# Nanobody variants against the addiction module toxin RelE

Target, RelE from Hyphomicrobiales: MKLVWTARAKADLRAIALYVADFSPTAALALVRRLRSAAAQLVDYPHSGRAGRVEETRELVVAGTSYILPYRVRDGRVEILAVLHASRQWPGQL

Starting nanobody, numbered sequentially along the chain: ELQLVESGGGLVQAGGSLTVSCAASGDGVSIIVMGWSRQAPGKERELVAEIFDDGSINYADTVKGRFTISRDNAKNTLYLQMNSLKPEDTAMYYCAALYFYRGVLKIHWGQGTQVTVSG

Structure prediction before any mutation:
């Protein structure tokens, strides 16, 4: 099973990394490493994500982050389609 | 949108202690990382300490063991306890946050608070 990042997914990852690095290079590196590591685990467990919002896709919620990786499994490949944000509220704001 | 209100800067003697605070507020925001950066005259801004929404913490090597970052979730307030202060810690200290608002990733920087260590 091979892991592939689509052009959109690579662009999403780069944009996230550049934006966060202006605030914290350490946070950017840590986030990129978490996203890449989560995606790599799909090679061994390609069905561990939930059914996706788009037909014939799945979604991995990346543990310890606010990100979702929509992906699909076809032709012996796990293809990461994008890097999407999930909203979380700070507990003390309510 | 997100608001950050800083307090606690001031003048302190070398070897002394100081705590700076950053109160965060805003409807519909989801904060991912909060932290402190500092900038001394003629130097680049330096990340000092940060805390992620999962509770993990990172410190710059220059402050490790002397500074402690913490968060009070009930008050939505970030703290930096600075101990064993040195003249080289003199800088403008900025609170900043990385957050989501309406699905968009954003960064907000505070106005800064001056910390001056006399020695």
């Amino acid at each position: 099973m091979k892991l592939v990042w689509t052009a959109r997914a690579k662009a999403d990852l780069r944009a996230i990394a550049l934006y966060v690095a202006d605030f914290s290079p350490t946070a950017a590196l840590a986030l990129v490493r978490r996203l890449r590591s989560a995606a790599a685990q799909l090679v061994d467990y390609p069905h561990s994500g939930r059914a996706g919002r788009v037909e014939e896709t799945r979604e991995l919620v990346v543990a310890g982050t606010s990100y979702i990786l929509p992906y699909r499994v076809r032709d012996g490949r796990v293809e990461i389609l994008a890097v999407l944000h999930a909203s979380r509220q700070w507990p003390g704001q309510l | 949108e997100l608001q950050l209100v800083e307090s606690g800067g001031g003048l302190v003697q070398a070897g002394g202690s100081l705590t700076v605070s950053c109160a965060a507020s805003g409807d519909g925001v989801s904060i991912i990382v909060m932290g402190w950066s500092r900038q001394a005259p003629g130097k680049e801004r330096e990340l000092v300490a940060e805390i992620f929404d999962d509770g993990s913490i990172n410190y710059a090597d220059t402050v490790k063991g002397r500074f402690t970052i913490s968060r009070d979730n009930a008050k939505n307030t970030l703290y930096l306890q600075m101990n064993s202060l040195k003249p080289e810690d003199t800088a403008m200290y900025y609170c900043a946050a990385l957050y989501f608002y309406r699905g968009v990733l954003k960064i907000h920087w505070g106005q800064g608070t001056q910390v001056t260590v006399s020695g």

All structures and outcomes described here were predicted by computer, and none has been tested experimentally.

## CDR2 and the middle of CDR3

The first design, Ser56Thr + Phe100Ile, came out ahead of the starting nanobody in the prediction, and both mutations were carried forward. Position 56 in CDR2 made no stable target contact with either side chain. In CDR3, Phe100 had rested against the target's loop residues Ser66 and Tyr67, whereas the smaller Ile100 only grazed Ser66, and the nanobody shifted on the target. Removing the ring may have allowed a better fit, but neither mutation was tested alone.

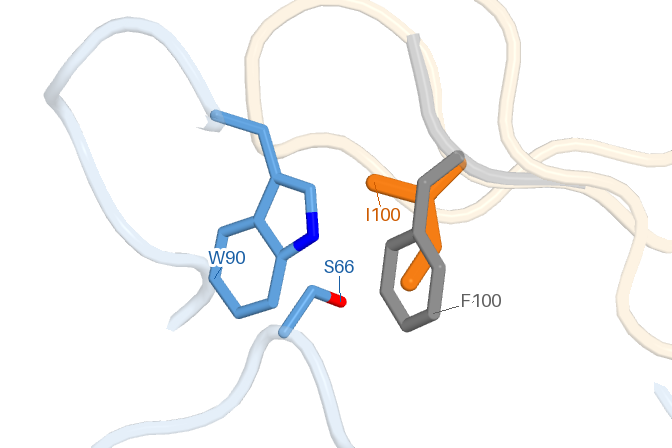
Phe100Ile near target Ser66 and Trp90, with the old binder laid onto the new pose, the old side chain in gray, the new one in orange and target residues in blue. In every panel, a dashed line is a polar contact in that particular model; the text follows the consensus of the predictions, so the two can differ.

Val104His + Leu105Trp came out behind the best design so far and was dropped. In CDR3, Val104 had lightly touched target Ser66 and His85, while Leu105 lay against target Tyr67. With two larger side chains here, the nanobody could not be placed with confidence, possibly because of crowding at either position.

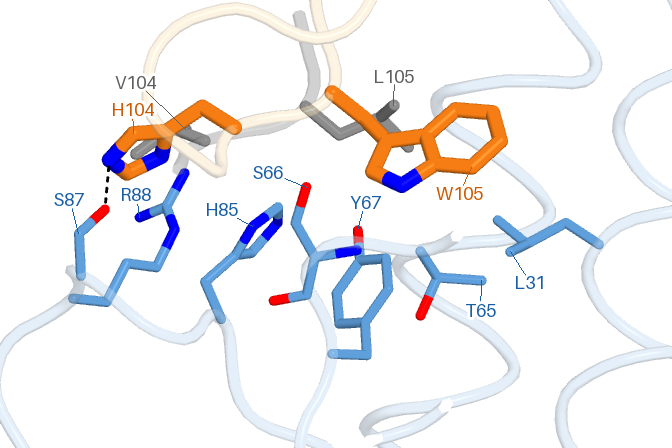
Val104His + Leu105Trp with target Leu31, Thr65, Ser66, Tyr67, His85, Ser87 and Arg88.

The prediction put Phe52Tyr, in CDR2, behind the best design so far. Phe52 had covered Thr26 and Ala27 on a target helix, and the tyrosine variant had no reliable binding pose. The only addition was a hydroxyl group, which may have lacked room or a hydrogen-bond partner.

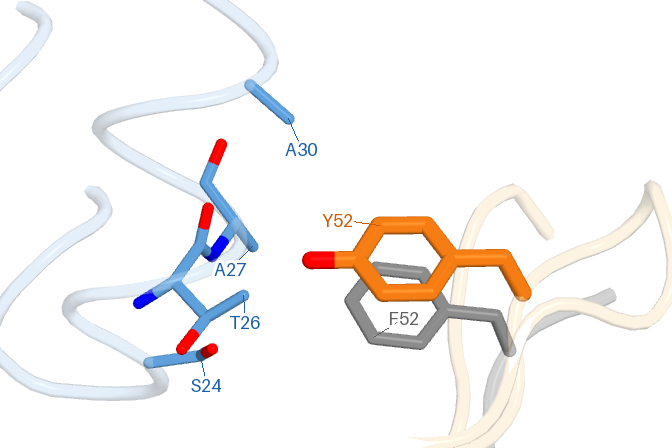
Phe52Tyr with target Ser24, Thr26, Ala27 and Ala30.

Arg102Leu, in CDR3, came out about level and was not kept. Arg102 had no persistent target contact, while Leu102 formed a backbone hydrogen bond to target Ser87. Such a bond does not require a leucine side chain, and it brought no evident advantage.

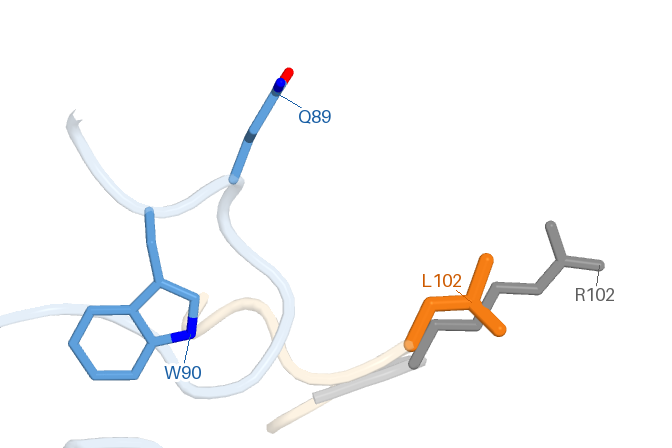
Arg102Leu with target Gln89 and Trp90.

With Phe52Ala, the design fell far behind in the prediction. Alanine removed the ring that had lain on target Thr26 and Ala27, and no dependable complex emerged. Together with the tyrosine result, this suggested that the helix surface suited a large but wholly nonpolar side chain, and Phe52 stayed.

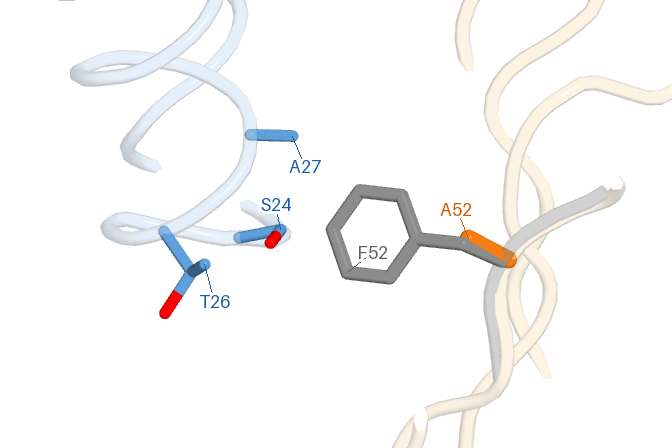
Phe52Ala laid onto the earlier design's pose, with target Ser24, Thr26 and Ala27.

## CDR1 and the flanks of CDR3

Ala96Phe + Leu105Met came out far behind the best design so far. Ala96, at the base of CDR3, had sat against target Phe23, and Leu105 against target Tyr67; the variant's position on the target was uncertain. A ring in place of alanine's methyl group could have obstructed Phe23, although the more flexible methionine may also have contributed.

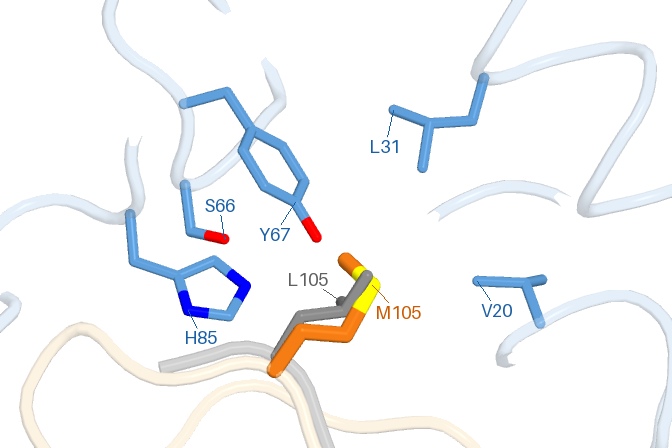
Leu105Met laid onto the earlier design's pose, with target Val20, Leu31, Ser66, Tyr67 and His85.

Ile32Gln, in CDR1, moved the design far ahead in the prediction and was carried forward. Ile32 had made no lasting contact with the target, and Gln32 only just reached the target's loop residue Gly64. A polar amide may suit this edge of the interface better than an unpartnered hydrophobic group, but so slight a contact did not explain the size of the gain.

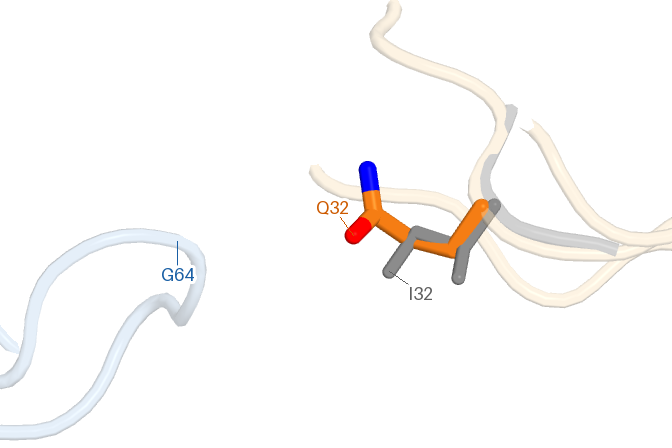
Ile32Gln with target Gly64.

Against this new best design so far, Leu105Tyr came out behind. Tyrosine lay against target Tyr67, as leucine had. Elsewhere in CDR3, Gly103 gained a backbone hydrogen bond to target Ser66, while Ile100, which by now rested against that serine, lost its contact. The larger ring appeared to rearrange the loop at a net cost, and leucine was retained.

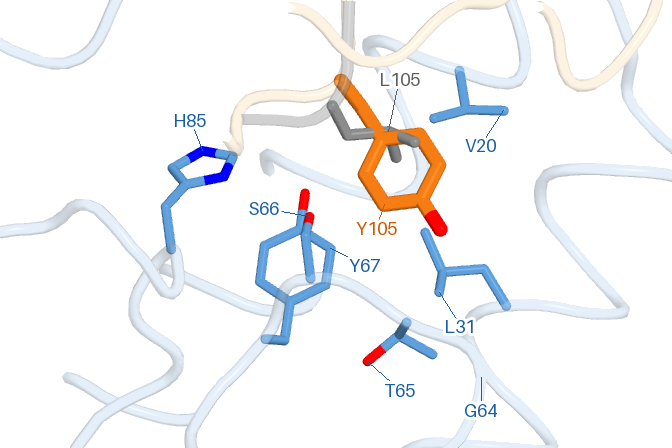
Leu105Tyr with target Val20, Leu31, Gly64, Thr65, Ser66, Tyr67 and His85.

The CDR3 pair Leu98Tyr + Lys106Leu finished far behind in the prediction. Leu98 had nestled against Val20 and Phe23 on a target helix, whereas Lys106 only brushed target Tyr19. The variant could not be placed reliably. A bulky, partly polar tyrosine may have fitted the hydrophobic patch poorly, but its effect was not separated from the loss of the lysine.

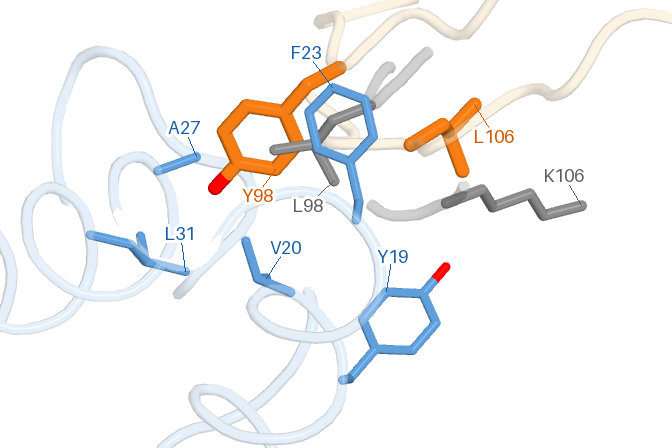
Leu98Tyr + Lys106Leu with target Tyr19, Val20, Phe23, Ala27 and Leu31.

Ile100Gln + Ile107Pro left the design far behind the best so far. Ile100 had contacted target Ser66, while Ile107, late in CDR3, had lain against target Tyr19, Val20 and Phe23 and made a backbone hydrogen bond to Tyr19. No trustworthy pose was predicted for the variant. Proline lacks a backbone NH and restricts the chain, so it could have disrupted this arrangement, though Gln100 may share responsibility.

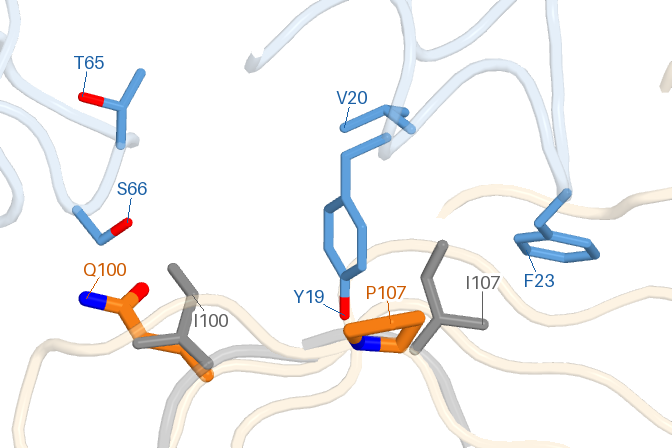
Ile100Gln + Ile107Pro laid onto the earlier design's pose, with target Tyr19, Val20, Phe23, Thr65 and Ser66.

The prediction placed Met34Ile + Leu105His far behind. Position 34 in CDR1 touched target Phe23 only lightly, before and after. His105 kept leucine's contact with target Tyr67 and added Thr65 and Ser66, and the nanobody's Gly103 gained a backbone hydrogen bond to Ser66. However, Ile100 lost its packing against Ser66, as did framework Leu47 against target Phe23. The loop changes resembled those with Tyr105, hinting that a polar ring here traded away more useful contacts, but Met34Ile could not be excluded as a cause.

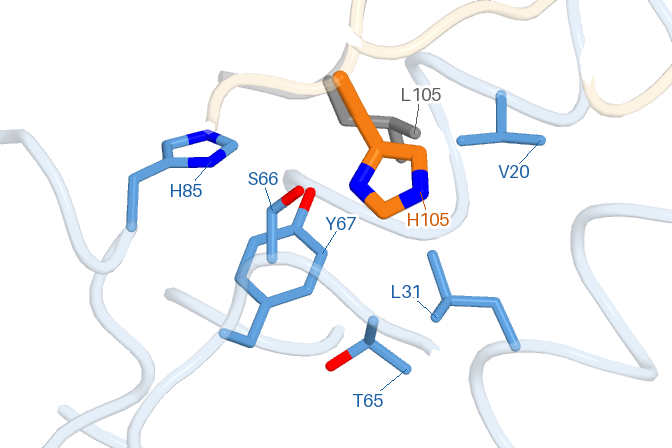
Leu105His with target Val20, Leu31, Thr65, Ser66, Tyr67 and His85.

Met34Phe + Ala97Val came out roughly even with the best design so far and was not adopted. Both positions, in CDR1 and at the base of CDR3, remained in marginal contact with target Phe23. The added bulk apparently neither reached further onto the target nor got in its way.

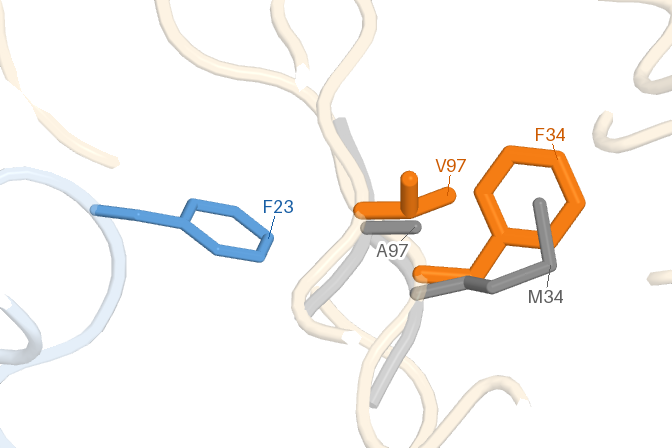
Met34Phe + Ala97Val with target Phe23.

On its own, Ile107Thr came out far behind in the prediction. Isoleucine had spanned target Tyr19, Val20 and Phe23, whereas the threonine variant found no well-defined pose. Threonine is branched in the same way but is shorter and polar, so this patch probably depended on the larger hydrocarbon surface.

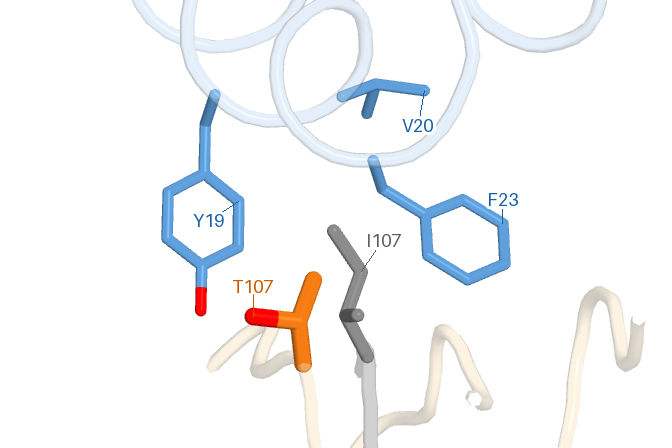
Ile107Thr with target Tyr19, Val20 and Phe23.

## The CDR3 tip and the target surface from Tyr19 to Ser24

Gly103Glu came out ahead in the prediction and became part of the best design so far. At the tip of CDR3, glycine and glutamate both skimmed target Ser66, His85, Ala86 and Ser87, so the contacts did not account for the gain. Reduced loop flexibility and the added negative charge were both possible reasons.

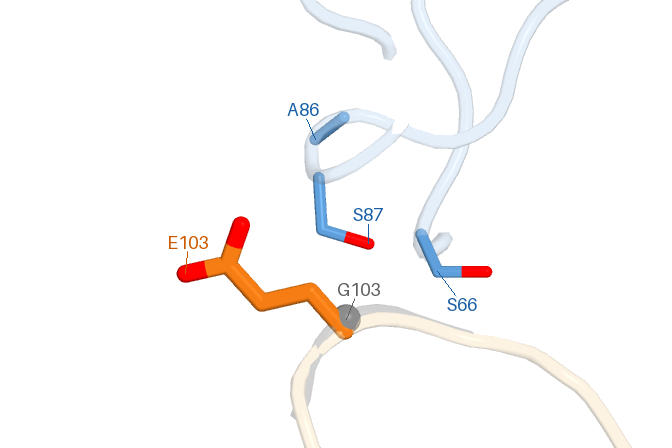
Gly103Glu with target Ser66, Ala86 and Ser87.

Built on that design, Gly28Thr + Ile107Thr fell far behind. Position 28 in CDR1 had no consistent target contact in either form. Thr107 kept the backbone hydrogen bond to target Tyr19, added another hydrogen bond to it, and still lay against Tyr19 and Phe23. It no longer packed against target Val20, however, nor did Ile100 against target Ser66. In line with the single Ile107Thr mutation, the extra polar bond seemed a poor substitute for hydrophobic contact, although Gly28Thr was not tested alone.

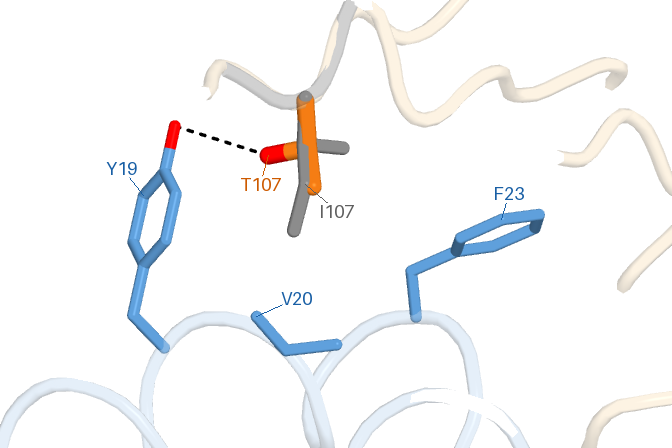
Ile107Thr with target Tyr19, Val20 and Phe23.

Glu50Ser, in CDR2, came out far behind in the prediction and was discarded. Glu50 had formed a hydrogen bond to target Ser24, and with serine in its place the complex could not be modelled with confidence. Serine can also form hydrogen bonds, but it is uncharged and was probably too short to reach.

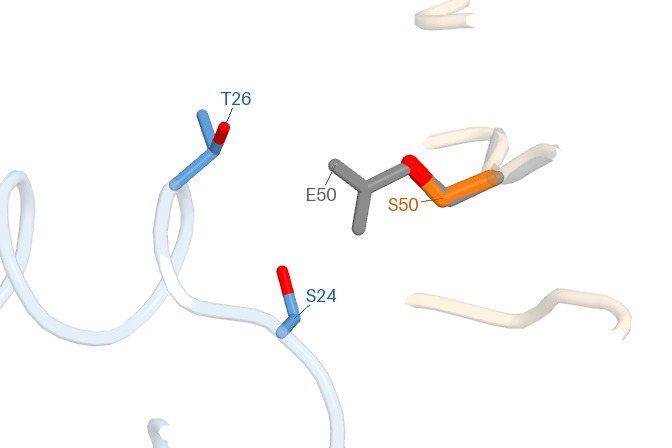
Glu50Ser laid onto the earlier design's pose, with target Ser24 and Thr26.

## The interface as a whole

The best design overall carried Ile32Gln + Ser56Thr + Phe100Ile + Gly103Glu. It came out far ahead of the starting nanobody, and its interface was predicted with moderate confidence.

Final nanobody: ELQLVESGGGLVQAGGSLTVSCAASGDGVSIQVMGWSRQAPGKERELVAEIFDDGTINYADTVKGRFTISRDNAKNTLYLQMNSLKPEDTAMYYCAALYIYREVLKIHWGQGTQVTVSG

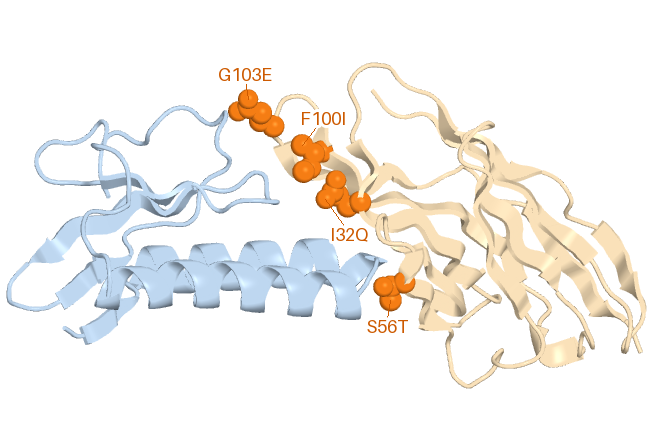
The final complex, with the target in pale blue, the nanobody in pale orange and side chains that differ from the start as orange spheres.

The predictions favored a binder that surrounded the target's Tyr19, Val20 and Phe23 with hydrophobic side chains. The nanobody's Val33, Leu47, Ala96, Leu98, Ile107 and Trp109 all met Phe23; Leu98 and Ile107 also covered Val20, and Ile107 held Tyr19 through packing and a backbone hydrogen bond. Beside this patch, the preferred residues were a long hydrogen-bond acceptor, Glu50, facing target Ser24, and a nonpolar ring, Phe52, over target Thr26 and Ala27.

Against the target's loops, the favored design used medium-sized aliphatic residues: Ile100 on Ser66, Val104 on His85 and Leu105 on Tyr67. Backbone hydrogen bonds linked Arg102 to target Ser87 and Leu105 to target His85. At the edges, polar Gln32 and Glu103 were preferred despite making little contact.

The predictions disfavored shortening Glu50 to serine, removing or hydroxylating the Phe52 ring, and placing tyrosine at 105 or threonine at 107. With less certainty, because these mutations came in pairs, they also disfavored rings at 96, 98 and 104, and proline at 107. Keeping the close hydrophobic fit appeared to count for more than adding hydrogen bonds.